# Mutating a nanobody against a bacterial thioesterase

The target is a YbgC/FadM family acyl-CoA thioesterase from Bacillota, possibly a single domain of the protein. The binding site spans helices, strands and loops, and mixes hydrophobic side chains with a few charged ones.

Target sequence: MVLSTEIRVRYQETDQMGVVYHANYLVWFEVGRTNLIRKLGFSYPILEAKGILLPVVDVGAQYRDSAKYDDVVVVETEIEEIGPSKIVFHYCIKRKADQKLLATGHTKHIWVSREMKRIRLSEKCPELYNQLLKLQSTNTE

Starting nanobody: QVQLVESGGGLVQPGRSLRLSCAASGYFFILKALAWYRQAPGKQRELVASIMSGGSTNYADSVKGRFTISRDNGKNTVYLQMNSLKPEDTAVYYCNVVLSDYWGQGTQVTVSS

This is the structural model for those sequences.
């Protein structure tokens, strides 16, 4: 399943020519990922209050074209890989008006405790883990 | 490709304060969780404080209420404000990108009268 999140580009995300800095595309990945988790009935604050943390351990991006001030961009987020202690998200960012592909990327994460030790999400929050598995299995349909 | 440089350590009397800084190189700082660890002589390295990319923090019980971790994403820097220092806080303090091999060289904090 691909979750779409719309963002209207703001001045603070752009240079003087209205062109979005590449670092902001990475922030948009986070928006897409957090919205996906919220759709499942969770959130980072809820999980973190339970001692379940999700740091990024790897990230990659390819920049294809520029977003500009006042564009509406669509962040398409999907689960590329999931295991008991890890998750990999894939992202596409497109301009809504013309469907132009602006960027792609991925983030890899490991579930950890407050002590930064690896935990198994399948054991610590099976409810969320099972919902994430269901999202991955529907990606093939 | 990430380098971490700690600074701000020193010799101080009990009850005083120090502020440690960790300057990071690297484009992906805003996405990363950062942590301070410490290692006292003859002891294993222990987690002191961590800060997630979204700003949520966690602390070892021994430093809660005395230490504050913070980050400035514009400067690619993480800080550790250490108040009410005790001799037990004497250690080398290390900055780390969580779950990575990226560590700083460490900065010595010595608390003695």
């Amino acid at each position: 399943m691909v979750l779409s999140t719309e963002i209207r580009v703001r001045y603070q995300e752009t240079d003087q020519m209205g062109v979005v800095y590449h670092a902001n595309y990475l922030v948009w990945f986070e928006v897409g990922r957090t919205n996906l988790i919220r759709k499942l009935g969770f959130s980072y604050p809820i999980l973190e209050a339970k001692g379940i943390l999700l740091p990024v351990v790897d990230v990659g991006a390819q920049y294809r074209d520029s977003a500009k001030y006042d564009d509406v961009v669509v962040v398409e987020t999907e689960i590329e890989e999931i295991g008991p202690s890890k998750i990999v998200f894939h992202y596409c960012i497109k301009r809504k008006a013309d469907q132009k592909l602006l960027a792609t990327g991925h983030t890899k994460h490991i579930w950890v405790s407050r002590e930064m030790k690896r935990i198994r999400l399948s054991e610590k929050c099976p409810e969320l883990y099972n919902q994430l598995l269901k999202l991955q299995s529907t990606n093939t349909e | 490709q990430v380098q971490l440089v700690e600074s701000g350590g020193g010799l101080v009397q009990p009850g005083r304060s120090l502020r440690l800084s960790c300057a990071a190189s690297g484009y992906f700082f805003i996405l990363k969780a950062l942590a301070w660890y410490r290692q006292a002589p003859g002891k294993q390295r222990e987690l002191v404080a961590s800060i997630m990319s979204g700003g949520s923090t966690n602390y070892a019980d021994s430093v809660k209420g005395r230490f504050t971790i913070s980050r400035d994403n514009g400067k690619n820097t993480v800080y550790l404000q250490m108040n009410s220092l005790k001799p037990e806080d004497t250690a080398v303090y290390y900055c780390n990108v969580v779950l990575s091999d990226y560590w700083g060289q460490g900065t010595q904090v010595t608390v003695s009268s």

All structures and outcomes here come from computer prediction, and none has been checked by experiment. Each mutant is compared with the parent sequence, meaning the best design so far. Residues are numbered sequentially along each chain, without an antibody numbering scheme.

## 1. Positions 32 and 53

With leucine in place of Lys32 and threonine in place of Ser53, the nanobody is predicted to bind far worse. In the parent sequence, Lys32 in CDR1 grazes target Val56, Val57 and Asp58, while Ser53 in CDR2 brushes target Glu30. The mutant has no reliable pose, and such light contacts do not explain why.

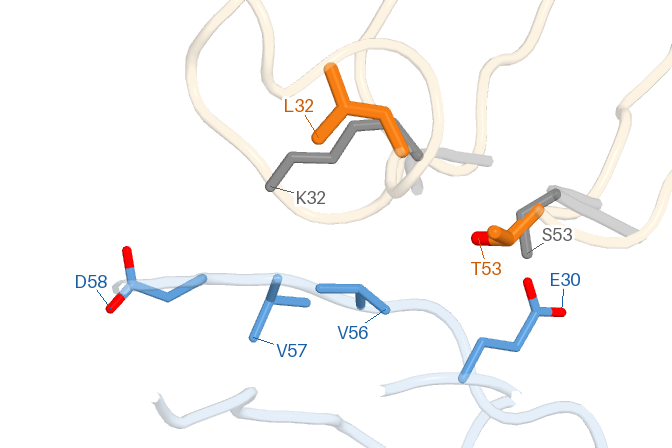
Leucine at 32 and threonine at 53 near target Glu30, Val56, Val57 and Asp58, with old side chains gray, new ones orange and target residues blue. Only one of the repeated predictions is pictured each time, with dashes for its possible hydrogen bonds; the description keeps to bonds found in a majority of the models.

## 2. Position 52

Phenylalanine in place of Met52 sends computed binding sharply down. This CDR2 methionine rests against target Leu53 and Pro55, and the mutant cannot be placed with confidence. A rigid ring may not fit where a flexible chain does.

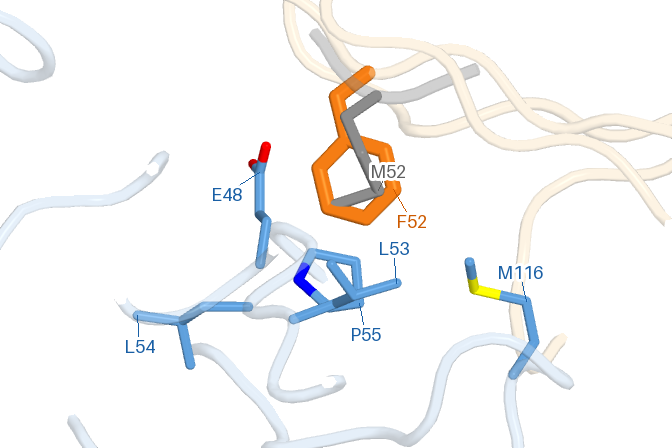
Phenylalanine at 52, with target Leu53, Leu54 and Pro55.

## 3. Positions 27 and 52

Asparagine in place of Tyr27, together with isoleucine in place of Met52, ranks far lower. Tyr27 in CDR1 had touched target His22 and Leu26, but now no dependable pose emerges. Branched isoleucine may suit position 52 poorly, though either mutation could be responsible.

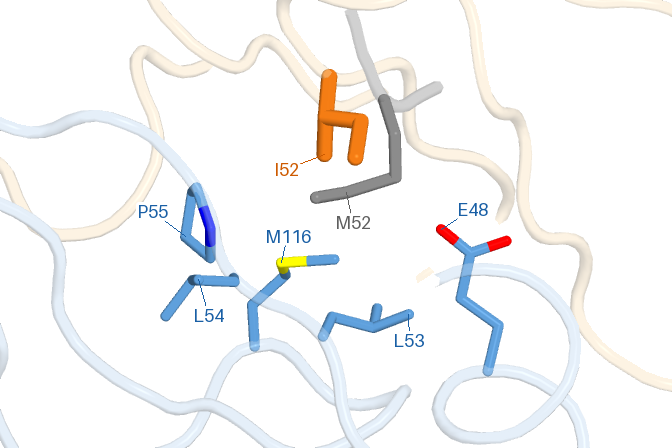
Isoleucine at 52, with target Leu53, Leu54 and Pro55.

## 4. Position 32

On its own, leucine in place of Lys32 is computed to be unfavorable. The leucine makes no lasting target contact, and the nanobody's Asn58 loses its hydrogen bond to the backbone of target Arg114. Lysine's charge may be useful near target Asp58. The drop is smaller than in mutant 1, suggesting that Thr53 added to that loss.

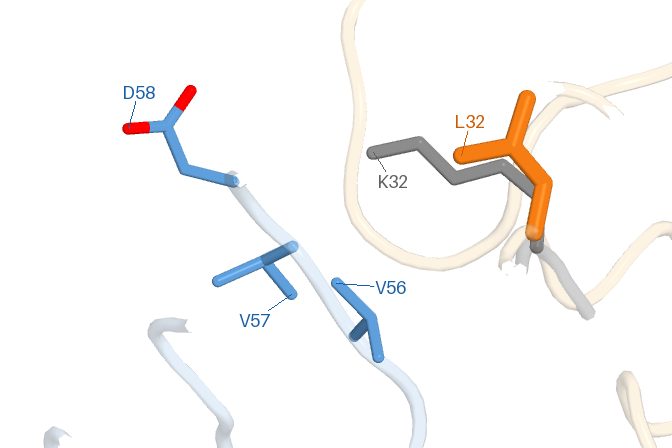
Leucine at 32, with target Val56, Val57 and Asp58.

## 5. Position 56

With tyrosine in place of Ser56, computed binding goes up. The CDR2 serine offered a hydrogen bond to target Glu48. Tyrosine bonds to that residue's backbone and to target Arg114, while lying against Glu48 and Leu53. A ring with a polar tip seems well matched to this partly greasy, partly charged patch. The mutant becomes the parent sequence.

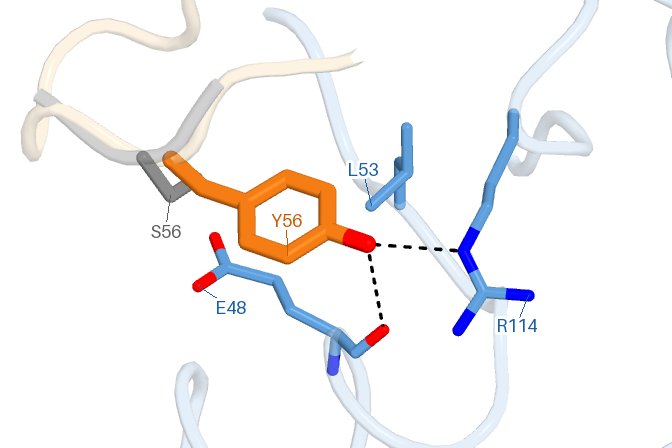
Tyrosine at 56, with target Glu48, Leu53 and Arg114.

## 6. Positions 27 and 31

Glutamate in place of Tyr27 and methionine in place of Leu31 give a mutant that ranks higher. Glu27 gives up the tyrosine's contact with target Leu26, which the nanobody's Ile30 now touches. Met31 keeps Leu26 and trades target Val59 for Val56. CDR1 thus still covers this hydrophobic patch, though neither mutation can be credited alone. Both are carried forward.

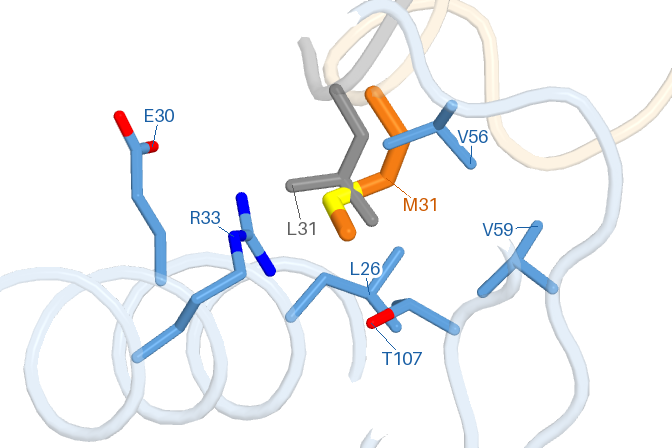
Methionine at 31, with target Leu26, Val56 and Val59.

## 7. Positions 50 and 58

Threonine in place of Ser50, paired with leucine in place of Asn58, is predicted to bind better. Thr50 sits against target Met116, as serine did. Leu58 gives up the backbone hydrogen bond to target Arg114 but packs against both that residue and target Leu53. The nanobody's Tyr56 also loses its bond to Arg114, and Met52 loses touch with target Leu54. Added hydrophobic contact may outweigh these losses. Both CDR2 mutations join the parent sequence.

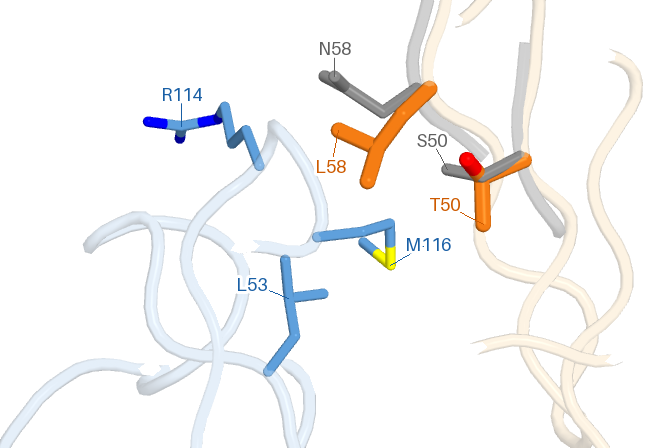
Threonine at 50 and leucine at 58, with target Leu53, Arg114 and Met116.

## 8. Positions 56 and 99

Histidine in place of Tyr56 and phenylalanine in place of Leu99 bring computed binding down. His56 still touches target Glu48 but loses the backbone bond and the contact with target Leu53. In CDR3, Phe99 keeps target Val57 and Val112 while exchanging Ile110 for Met116. Either change could account for the decline.

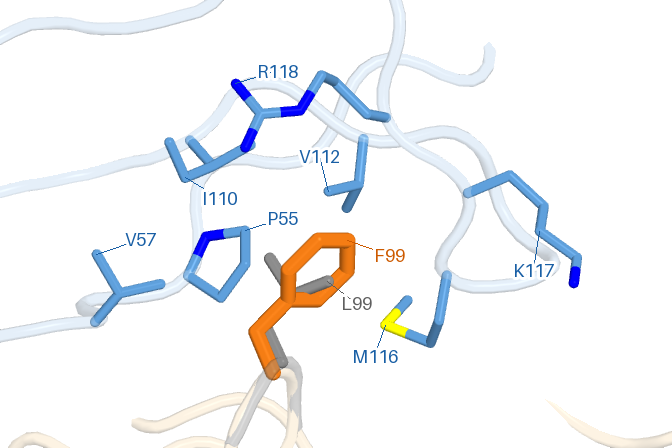
Phenylalanine at 99, with target Val57, Ile110, Val112 and Met116.

## 9. Positions 58 and 99

The mutant with tryptophan in place of Leu58 and phenylalanine in place of Leu99 ranks much worse. Trp58 keeps target Arg114 but leaves Leu53 for Glu115, and the nanobody's Tyr56 regains its bond to Arg114. Phe99 adds target Pro55 and Met116, while the neighboring Val98 loses Pro55. The bigger rings may displace useful packing.

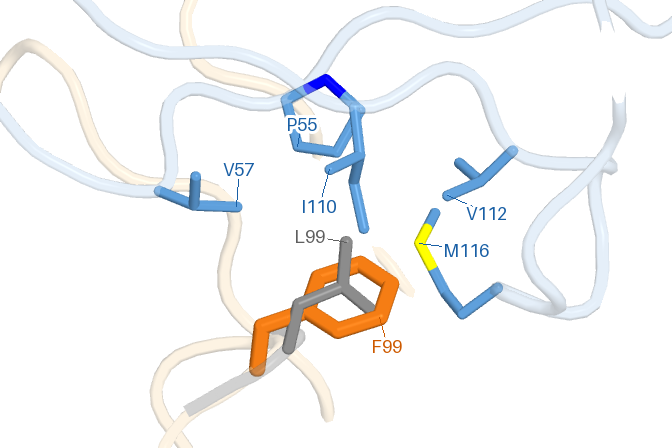
Phenylalanine at 99, with target Pro55, Val57, Ile110, Val112 and Met116.

## 10. Positions 50 and 56

Combining aspartate in place of Thr50 with phenylalanine in place of Tyr56 is computed to be strongly unfavorable. No trustworthy pose remains. Aspartate would put a charge beside target Met116, and phenylalanine lacks a hydroxyl to bond with the backbone of target Glu48. Both are plausible costs.

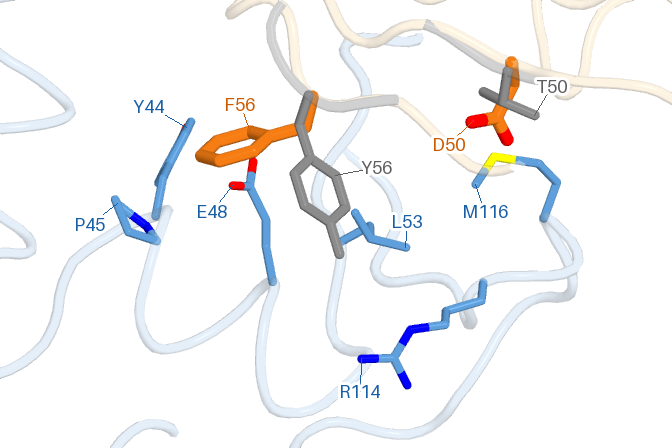
Aspartate at 50 and phenylalanine at 56, laid onto the parent's pose, with target Glu48, Leu53 and Met116.

## 11. Position 33

Methionine in place of Ala33 ranks far lower. The CDR1 alanine only skims target Pro55, and the mutant's placement is uncertain. There may simply be no room for a long side chain here.

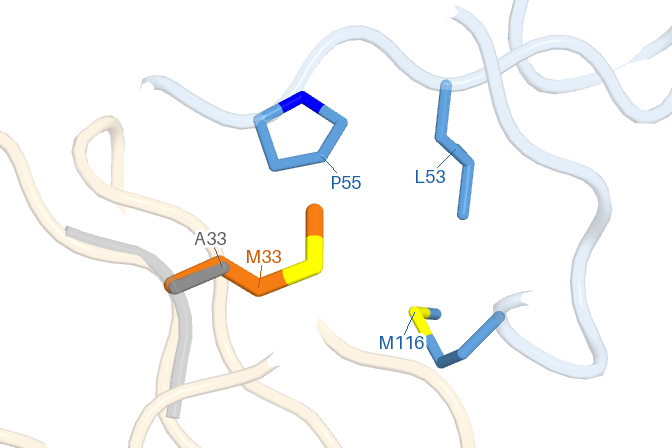
Methionine at 33, with target Leu53, Pro55 and Met116.

## 12. Position 99

With proline in place of Leu99, computed binding goes down steeply. Proline retains target Val57 and Ile110 but loses Val112. The nanobody's Met52 and Leu58 both leave target Leu53, and its Val98 leaves target Pro55. A new hydrogen bond from nanobody Lys32 to the backbone of target Val57 does not compensate. Proline's constrained backbone may shift the whole fit.

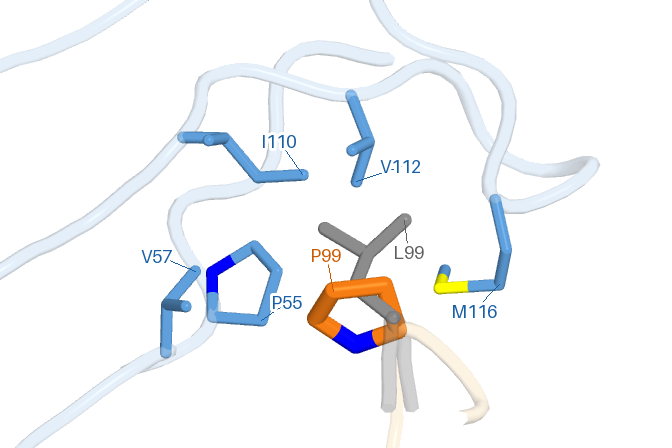
Proline at 99, with target Val57, Ile110 and Val112.

## 13. Positions 28 and 52

A nanobody carrying tyrosine in place of both Phe28 and Met52 is predicted to bind much worse. Phe28 in CDR1 had nestled against target Leu26 and Val59, but the mutant finds no convincing pose. The result echoes mutant 2, which also put a ring at 52.

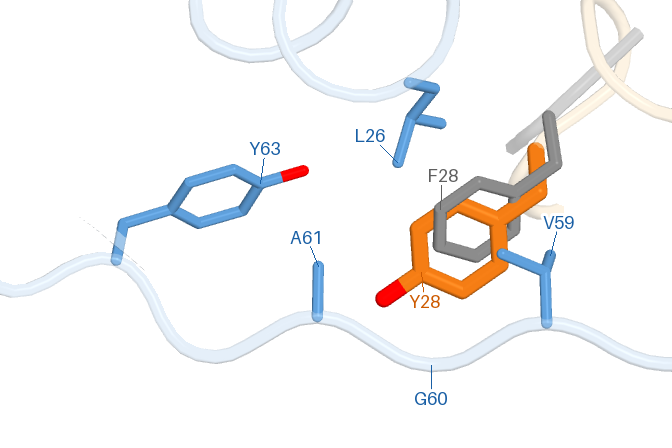
Tyrosine at 28, with target Leu26, Val59 and Tyr63.

## 14. Positions 28 and 50

Leucine in place of Phe28, along with isoleucine in place of Thr50, ranks far worse. The pose is too uncertain to read contacts from. Leucine might underfill the space by target Leu26 and Val59, or isoleucine might crowd target Met116.

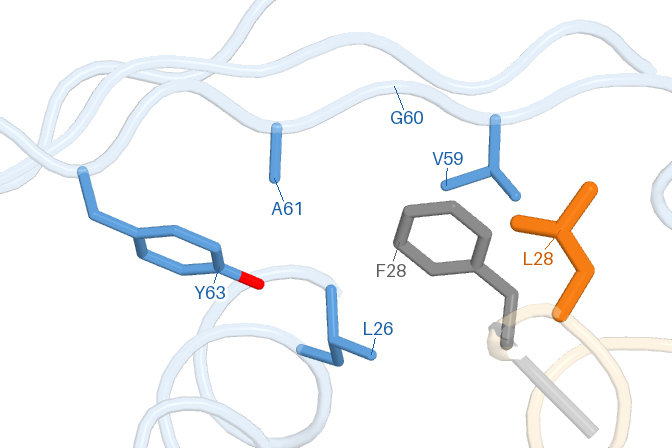
Leucine at 28, laid onto the parent's pose, with target Leu26, Val59 and Tyr63.

## 15. Position 98

Isoleucine in place of Val98 is computed to be unfavorable. Both CDR3 side chains touch target Pro55 and Met116, and the nanobody's framework Leu47 even gains contact with Met116. The contacts leave the decline unexplained, though the extra carbon may be a tight fit.

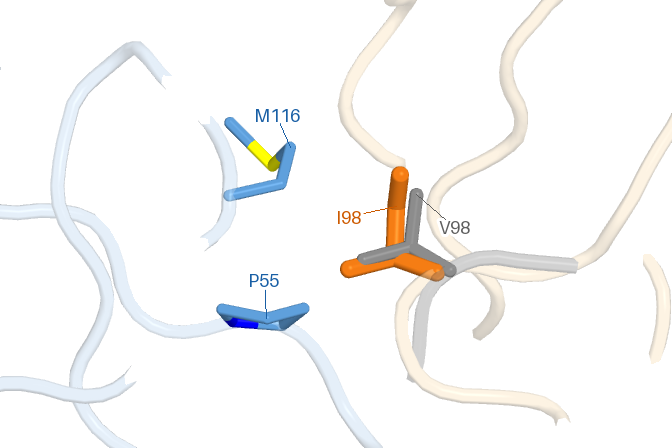
Isoleucine at 98, with target Pro55 and Met116.

## 16. Positions 28 and 58

With tyrosine in place of both Phe28 and Leu58, the mutant ranks lower. Tyr28 keeps target Leu26 and Val59. Tyr58 stays on target Arg114 and hydrogen bonds to Glu115 but, like tryptophan, abandons Leu53. The nanobody's Met52 recovers target Leu54, and its Tyr56 bonds to Arg114 again. Extra hydrogen bonds may be a poor trade for covering Leu53, although Tyr28 could also contribute.

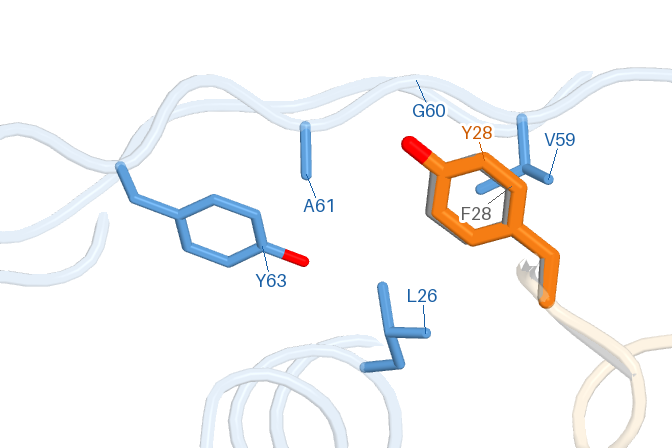
Tyrosine at 28, with target Leu26, Val59 and Tyr63.

## 17. Positions 28 and 99

Asparagine in place of Phe28 and phenylalanine in place of Leu99 lower computed binding greatly. Asn28 still meets target Leu26 and Val59, but its small polar side chain probably covers them poorly. Phe99 gains target Pro55 and Met116 and drops Val57. The nanobody's Met52 and Leu58 lose target Leu53, and its Val98 loses Pro55, much as in mutant 12.

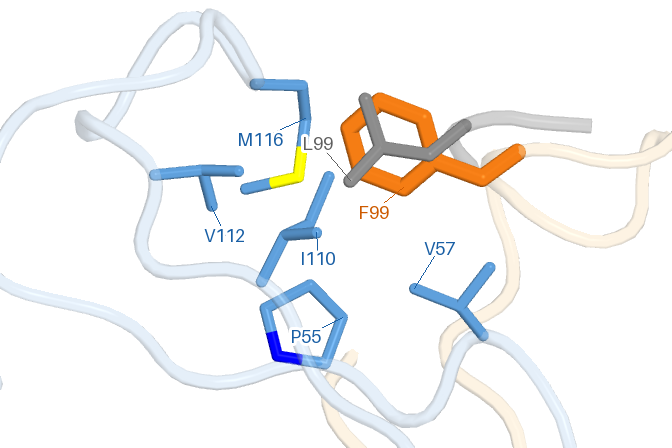
Phenylalanine at 99, with target Pro55, Val57, Ile110, Val112 and Met116.

## What this target wants

The best design is mutant 7, which carries Glu27, Met31, Thr50, Tyr56 and Leu58. It has a confidently modelled interface and is predicted to bind far better than the starting nanobody.

Final sequence: QVQLVESGGGLVQPGRSLRLSCAASGEFFIMKALAWYRQAPGKQRELVATIMSGGYTLYADSVKGRFTISRDNGKNTVYLQMNSLKPEDTAVYYCNVVLSDYWGQGTQVTVSS

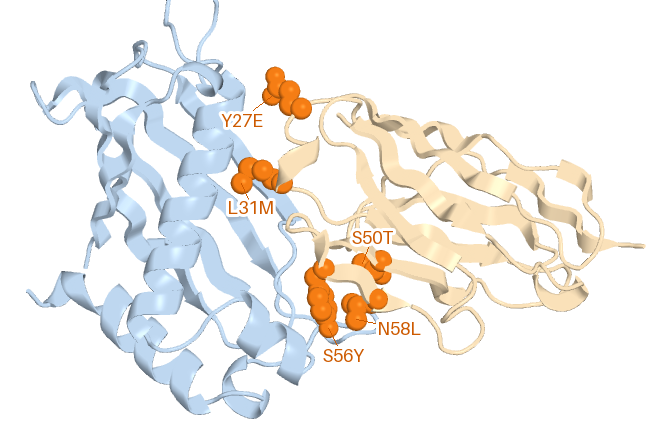
The final complex, with the target pale blue, the nanobody pale orange and side chains that differ from the start as orange spheres.

The predictions favor closely fitting hydrophobic side chains from all three CDRs. In CDR1, Phe28, Ile30 and Met31 cover target Leu26, with Phe28 and Met31 also reaching Val59 in the final model. Position 27 need not touch the target.

In CDR2, they favor flexible Met52 on target Leu53 and Pro55, small Thr50 on target Met116, and aliphatic Leu58 on target Leu53 and Arg114. Position 56 suits tyrosine, which combines packing with a hydrogen bond to the backbone of target Glu48. Nearby, framework Leu47 touches target Glu115.

In CDR3, they favor compact Val98 on target Pro55 and Met116, and Leu99 on target Val57, Ile110 and Val112.

Single mutations argue against leucine at nanobody position 32, methionine at 33, phenylalanine at 52, isoleucine at 98 and proline at 99. Replacing Phe28 or putting rings at 58 or 99 also ranks lower every time, though these changes appear only in pairs. Above all, the predictions favor keeping the packing on target Leu53 and Pro55, even at the cost of a hydrogen bond.